# Questions at an antibody's interface with an IDEAL domain

The surface this antibody Fv covers is a pair of helices and their connecting loop, where leucines and alanines lie among charged side chains. It belongs to an IDEAL domain-containing protein from Planococcaceae.

Target sequence: MIELYQKLWPQRAATAQIRTQEELEKYMLIELNDELTHPRVRKSKQQKLDLALLRISESDLSESEKTSLAALYKKLASQ

Starting antibody: VH: EVQLVESGGGLVQPGGSLRLSCAASGFTFSDYIMNWVRQAPGKGLEWVSWILLGELIIYYADSVKGRFTISRDNAKNSLSLQMNSLRDEDTAVYYCARKLAKRRDYAMDVWGQGTTVTVSS VL: DIQMTQSPSSVSASVGDRVTITCRASQGIGSILAWYQQKPGKAPKFLIYAASNLASGVPSRFSGSGSGTDFTLTISSLQPEDFATYYCLQRYTPRWTFGGGTKVEIK

Predicted structure:
Amino acid sequence: MIELYQKLWPQRAATAQIRTQEELEKYMLIELNDELTHPRVRKSKQQKLDLALLRISESDLSESEKTSLAALYKKLASQ
Amino acid sequence: EVQLVESGGGLVQPGGSLRLSCAASGFTFSDYIMNWVRQAPGKGLEWVSWILLGELIIYYADSVKGRFTISRDNAKNSLSLQMNSLRDEDTAVYYCARKLAKRRDYAMDVWGQGTTVTVSS
Amino acid sequence: DIQMTQSPSSVSASVGDRVTITCRASQGIGSILAWYQQKPGKAPKFLIYAASNLASGVPSRFSGSGSGTDFTLTISSLQPEDFATYYCLQRYTPRWTFGGGTKVEIK
């Protein structure tokens, strides 16, 4: 799972430091909550999920890899 | 030869249902985001829906959400659109189109010739 | 959703004329914009992707430019086969949006 996430974001140096599933999910939740964006202009969780799913769909990942990563994003977004 | 062929159009009463199909050939179907795009008589193009992964990655235009269901069968190289609760404004030519999923910069490159849906009393 | 506004809605032109069509997005879309050509009774034809790249088999008289919100399709010397309706398409967000179209007619 960590490798799939890193393939999705090959130019983000911070993703290369992810070592555990717990760290991965924490990073993904920061993304989904738009936590690094100024609060006044943050996108909604649904908007962030939609952007992530679009990026997955357009990636080089295999069908099974896309399925796994999309399922994880949807699980985390429903929390 | 890459081909997309739509079928299932026809005349239907308001509130009725219709199922469109699109048969694909000449390419690896599972590599593509598949789309429905419609065009009402004398009007512009309106994107309706696209699908990559069954229940996980599907999107609809607001105008059809809750009434239309897109699906695909990669084993049969087929795309479908189940249209329920049809309205007069759903009258259009419906096109099937493919978009290579892995090329973010690319767009819909091959279209079918369309199938006509007429919703009329 | 992102609204795409095309202008003009129609243009009358002669063979040999330079024709410019614009498309404006309601918010920034980077360069995730395509152009399509459609003749009556036919499916749309893929012209340009990523704002400026010609699709396979498209004549070099077609060109596209722009990024962000403002985009242009240019036909440098209009030919008889170029009389058609042209649509832009954004795919930056998951719900894709066409512009309203620009009809290019014989003067």

All structures and binding effects described here come from computer prediction, not from experiment. Residues are numbered sequentially along each chain, and each variant is made from the parent, the best design so far.

## The target's leucine patch and its neighbours

What does heavy-chain W50L+L52D do? Both original residues sit in CDR-H2 against target S57, and the tryptophan also meets target L54.

Result: The pair is predicted to weaken binding and is dropped. No reliable pose emerges. Shrinking the tryptophan may cost nonpolar contact, though the aspartate could also be responsible.

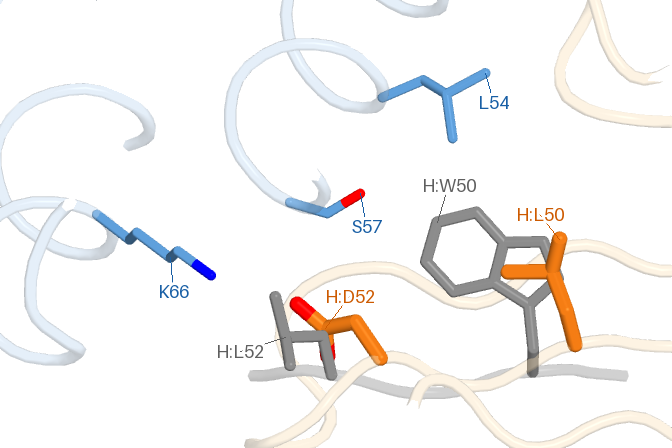
Heavy-chain W50L+L52D beside target L54, S57 and K66, with old side chains gray, new ones orange and target residues blue. The close-ups each come from a single predicted structure, whose polar contacts are dashed; the discussion ignores those that don't recur across predictions.

How does heavy-chain Y59H + light-chain R91K fare? The CDR-H2 tyrosine rests on target D50 and hydrogen-bonds to it, while the CDR-L3 arginine forms a salt bridge with target E58.

Result: This variant is predicted to bind far worse, and the parent stays. Its placement is uncertain, but the shorter side chains may fail to reproduce the contacts with those acids.

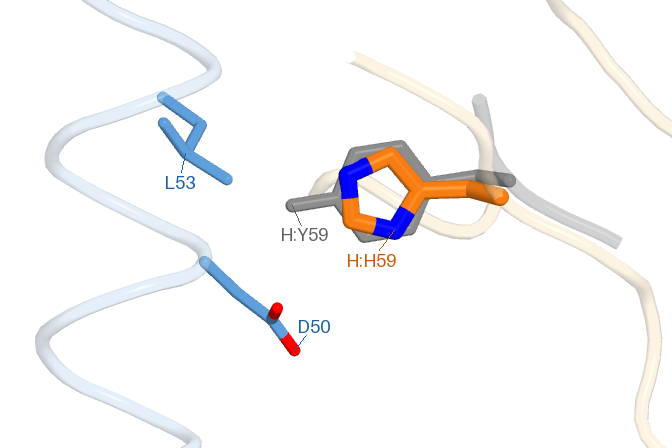
Heavy-chain Y59H with target D50 and L53.

## CDR-H3 and the target's connecting loop

What follows from heavy-chain A101P+K102G + light-chain L33T? Both CDR-H3 residues graze target S57 to S59, the alanine also nearing K66 and the lysine D60. The CDR-L1 leucine makes no lasting target contact.

Result: It is a poorer predicted binder and is set aside. There is no dependable pose to inspect. Proline restricts a backbone and glycine loosens it, so the shape of CDR-H3 may suffer.

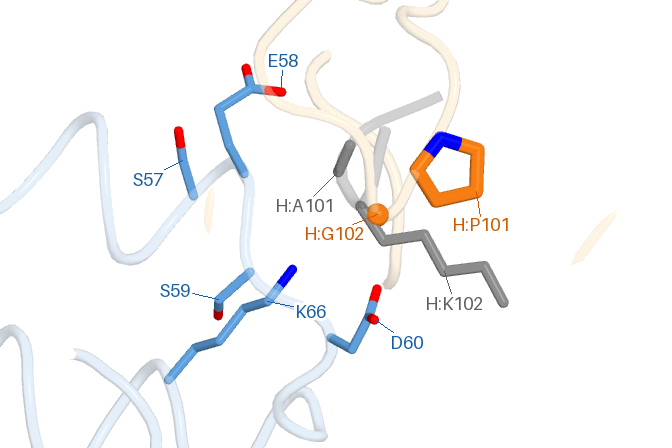
Heavy-chain A101P+K102G near target S57 to D60 and K66.

What about heavy-chain G54K+K102R + light-chain I32G? The lysine brushes target S57 to D60, while the CDR-H2 glycine and CDR-L1 isoleucine have no consistent partner on the target.

Result: The combination is predicted to strengthen binding and becomes the parent. The arginine only skims target E58 to D60, and the other new residues make no steady contact, so the contacts leave the gain unexplained.

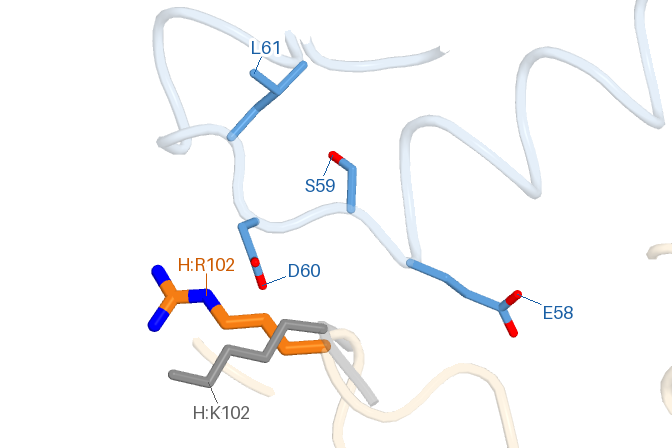
Heavy-chain K102R alongside target E58, S59, D60 and L61.

## Across the two helices

How does heavy-chain L53H+R104Q + light-chain P94D compare? The CDR-H2 leucine lies against target E63 and K66, the CDR-H3 arginine against E58 and the like-charged R55, and the CDR-L3 proline against D50 and L54.

Result: It is far inferior by the score and is discarded. The complex cannot be modelled confidently. The aspartate may repel target D50, but all three mutations disturb contacting positions.

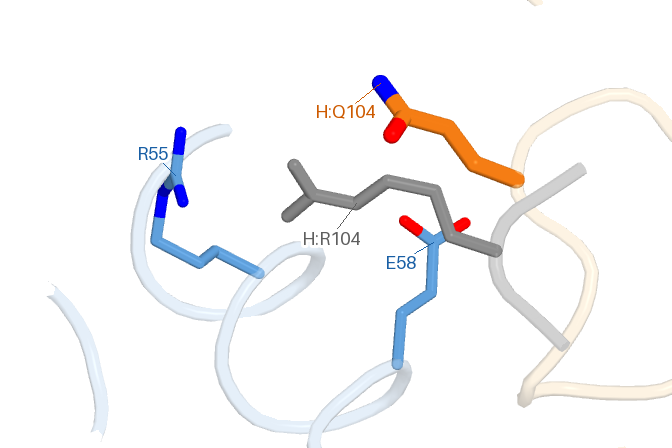
Heavy-chain R104Q with target R55 and E58.

What happens with heavy-chain L52E + light-chain Y92W? The leucine contacts target S57, and the CDR-L3 tyrosine lightly touches target L51 and L54.

Result: Predicted binding is about the same, so the parent remains. The glutamate still meets target S57 but sits near the like-charged E63, and the tryptophan stays peripheral. Heavy-chain L53 releases target E63 and K66 as heavy-chain K54 and L56 take them up, so gains and losses may cancel.

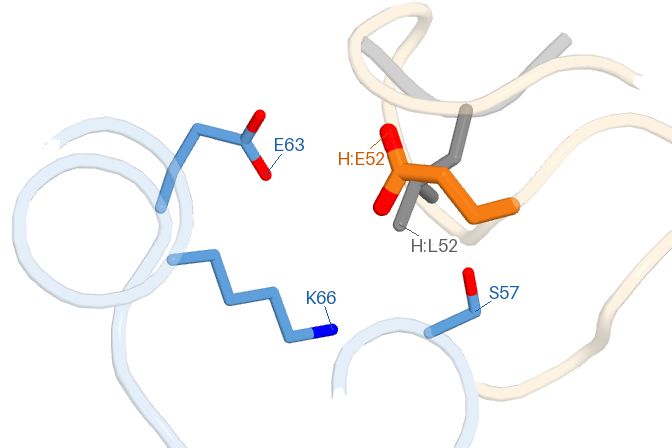
Heavy-chain L52E among target S57, E63 and K66.

What is the effect of heavy-chain E55D + light-chain P94V? The CDR-H2 glutamate just reaches target K74, while the proline covers target D50 and L54.

Result: This variant is predicted to bind better and is carried forward. Valine keeps the proline's partners, and the aspartate gains a backbone hydrogen bond with target K74. Heavy-chain L56 adds contact with target A70, and heavy-chain N74 hydrogen-bonds to target E63. A closer fit along this helix may outweigh the losses, which include the salt bridge from heavy-chain K99 to target E58.

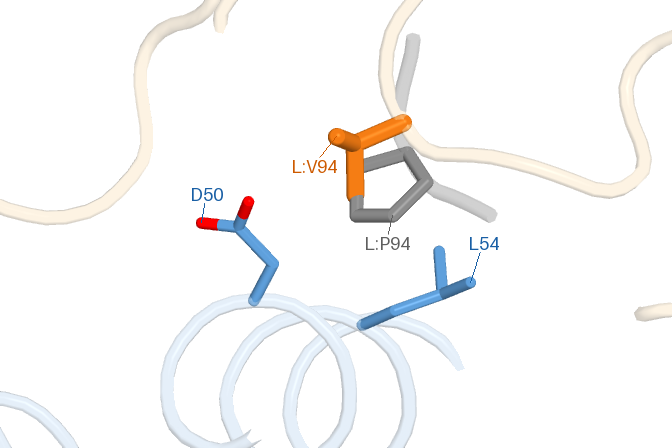
Light-chain P94V beside target D50 and L54.

What comes of heavy-chain L56F+A101S? The CDR-H2 leucine nestles among target T67, A70 and A71, with a backbone hydrogen bond to K74. The alanine grazes target S57 and E58.

Result: The pair is predicted to weaken binding and is not kept. Phenylalanine retains the leucine's partners except target A70, serine touches the target only lightly, and heavy-chain N74 loses its bond to target E63. A rigid ring may fit this stretch of helix less well than leucine.

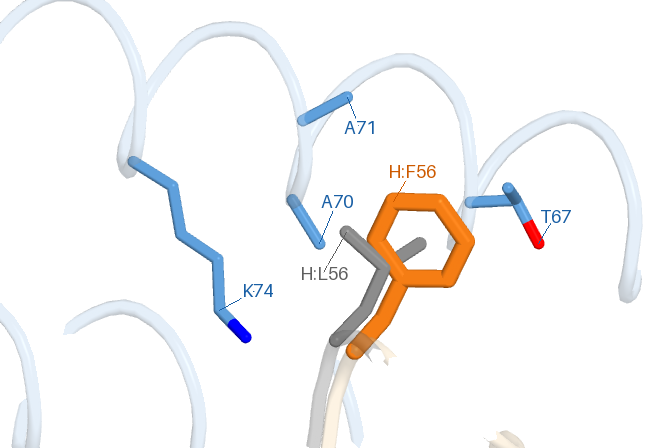
Heavy-chain L56F with target T67, A70, A71 and K74.

## Around target D50, S57 and E58

How does heavy-chain L52Y+Y59N perform? The leucine leans on target S57, and the existing tyrosine both covers and hydrogen-bonds to target D50.

Result: It is a much poorer predicted binder, leaving the parent in place. The new tyrosine keeps target S57 and adds packing and a hydrogen bond with K66, but asparagine hardly reaches D50. That lost coverage is the likelier cause.

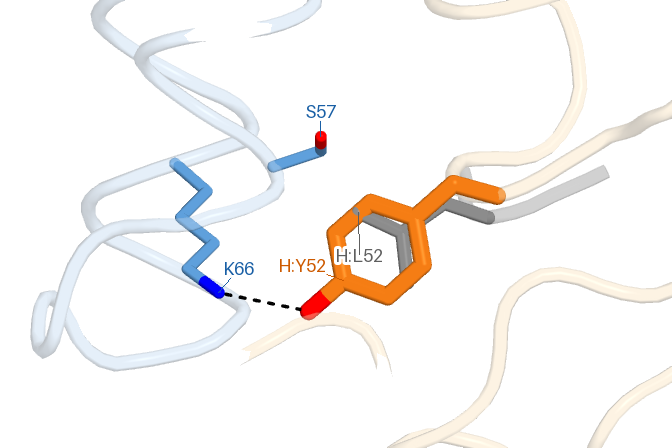
Heavy-chain L52Y with target S57 and K66.

What does heavy-chain Y59K+A101N + light-chain V94Y bring? In the parent, the tyrosine bonds to target D50, the alanine skims S57 and E58, and the valine contacts D50 and L54.

Result: The variant is predicted to bind far worse and is dropped. No trustworthy pose is found. Lysine could in principle pair with target D50, but it may replace the ring's packing poorly, and a bulky light-chain tyrosine may crowd the same patch.

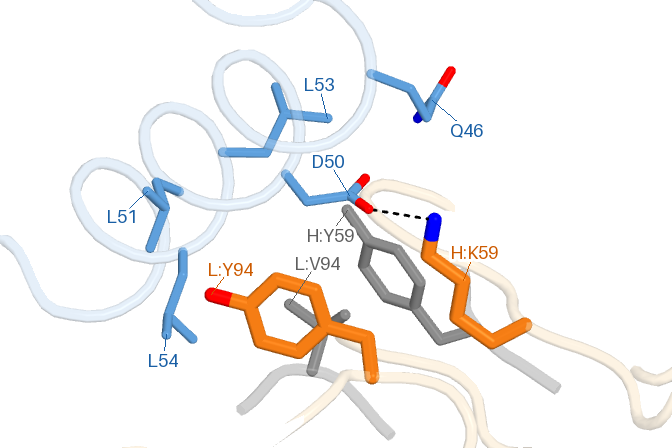
Heavy-chain Y59K + light-chain V94Y near target D50, L51, L53 and L54.

And heavy-chain Y59V+R102Y? The tyrosine being replaced sits on target D50, while the arginine brushes target S57 to D60.

Result: This pair is far inferior by the score, and the parent stands. The pose is unresolved. Valine may be too short to cover target D50, although removing a positive charge near the acidic loop could contribute.

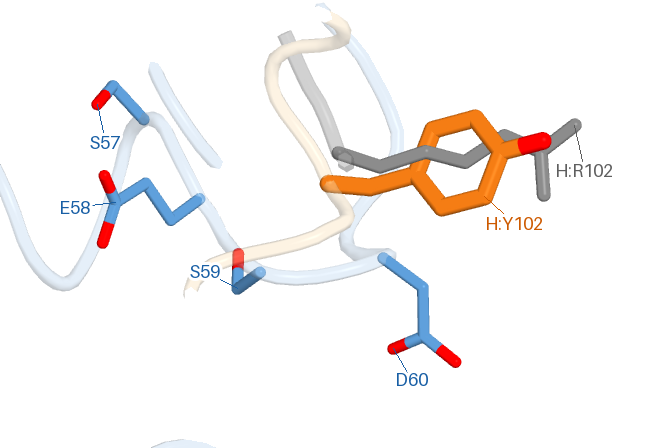
Heavy-chain R102Y beside target S57, E58, S59 and D60.

How does heavy-chain L52Y+R104K fare? The leucine touches target S57, and the arginine lies against target E58 in a salt bridge.

Result: It is a better predicted binder and becomes the parent. Tyrosine again spans target S57 and K66, hydrogen-bonding to the latter. Lysine touches target E58 without the salt bridge, and heavy-chain D55 loses its backbone bond with target K74. The tyrosine's added reach plausibly supplies the gain, though neither mutation is tested alone.

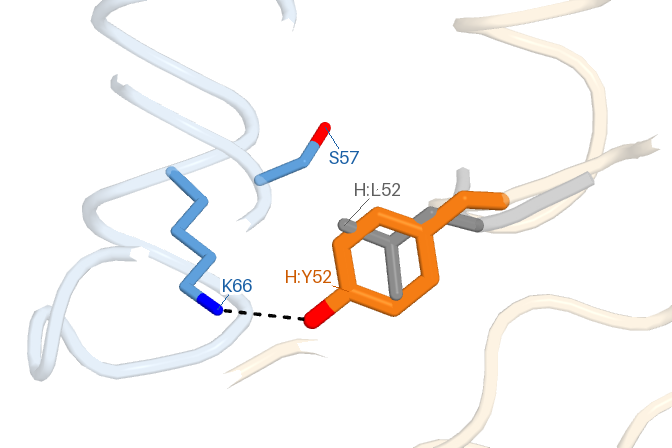
Heavy-chain L52Y next to target S57 and K66.

What happens with heavy-chain Y59M+K104R + light-chain V94P? The tyrosine packs and hydrogen-bonds at target D50, the lysine meets E58, and the valine covers D50 and L54. The latter two mutations restore starting residues.

Result: The combination is superior by the score and takes over as parent. Methionine gives up the hydrogen bond but lies across target D50 and L53, proline adds target L51, and arginine contacts target E58 near R55. Heavy-chain W50 regains target L54, heavy-chain D55 recovers its backbone bond, and heavy-chain I57 reaches target I56. Broader nonpolar packing may more than repay the lost hydrogen bond.

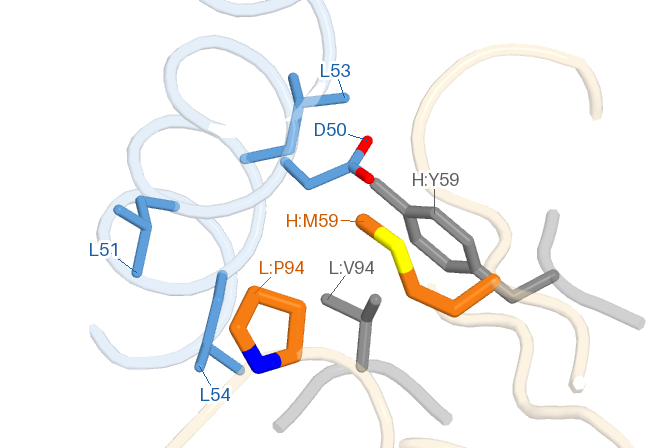
Heavy-chain Y59M + light-chain V94P with target D50, L51, L53 and L54.

## CDR-H2 between the helices

What does heavy-chain Y52F+R102E + light-chain P94D do? The tyrosine contacts target S57 and bonds to K66, the arginine skims S57 to D60, and the proline covers D50, L51 and L54.

Result: These mutations are predicted to weaken binding greatly and are discarded. No pose is convincing. Phenylalanine lacks the hydrogen-bonding hydroxyl, and the new acids may be repelled by target D50, E58 and D60. These possible costs cannot be separated.

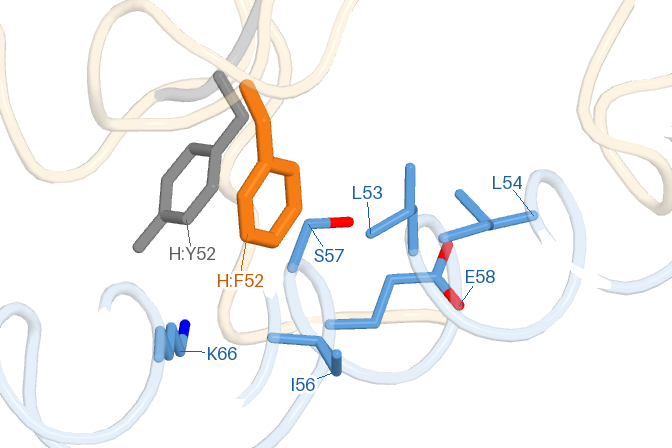
Heavy-chain Y52F, laid onto the parent's pose, with target residues including I56, S57 and K66.

How does heavy-chain L53V+I57V compare? In CDR-H2, the leucine rests on target E63 and K66, and the isoleucine on target L53, I56 and A70.

Result: The variant is predicted to bind far worse, and the parent is retained. The pose shifts, with heavy-chain V53 only grazing target E63 and heavy-chain V57 keeping just target L53. Despite some new hydrogen bonds, packing elsewhere in CDR-H2 is lost. The valines are probably too short to preserve the fit.

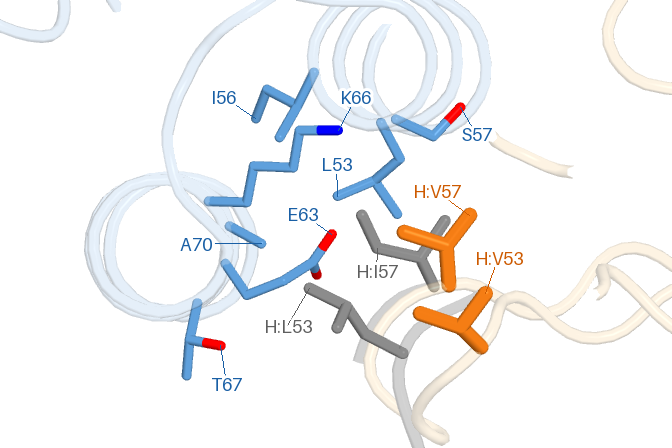
Heavy-chain L53V+I57V with target L53, I56, E63, K66 and A70.

## The whole interface

The best design is predicted to bind far better than the start and has a confidently modelled interface. It carries heavy-chain L52Y+G54K+E55D+Y59M+K102R + light-chain I32G.

Its sequence: VH: EVQLVESGGGLVQPGGSLRLSCAASGFTFSDYIMNWVRQAPGKGLEWVSWIYLKDLIIMYADSVKGRFTISRDNAKNSLSLQMNSLRDEDTAVYYCARKLARRRDYAMDVWGQGTTVTVSS VL: DIQMTQSPSSVSASVGDRVTITCRASQGIGSGLAWYQQKPGKAPKFLIYAASNLASGVPSRFSGSGSGTDFTLTISSLQPEDFATYYCLQRYTPRWTFGGGTKVEIK

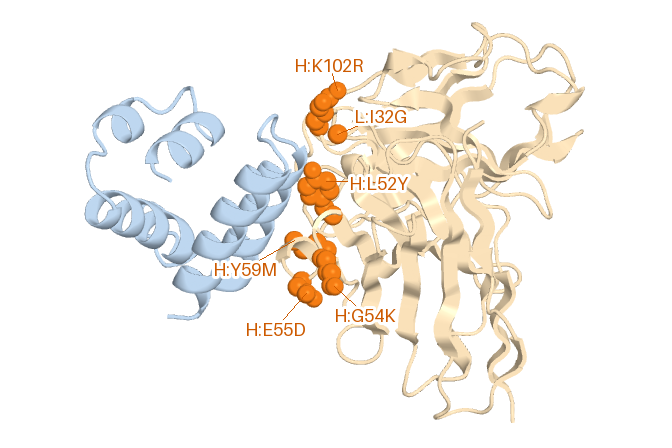
The final complex, with the target pale blue, the antibody pale orange and side chains that differ from the start as orange spheres.

What does this target want from a binder? The predictions favor a largely nonpolar CDR-H2 spanning both helices. Heavy-chain W50, I57 and M59 cover the patch around target L53 and L54, while heavy-chain L53 and L56 lie along target E63 to A71. Heavy-chain position 59 appears to need enough reach to pack against target D50, with a hydrogen bond optional. Tyrosine at heavy-chain 52 adds a bond to target K66, and heavy-chain D55 and L56 engage target K74 through backbone hydrogen bonds.

Around that core, they favor positive side chains facing target E58, at heavy-chain 99 and 104, and a compact proline or valine at light-chain 94. They disfavor shortening the packing residues, phenylalanine at heavy-chain 56, and aspartate or tyrosine at light-chain 94. Because every variant combines mutations, each of these single-position preferences is an inference.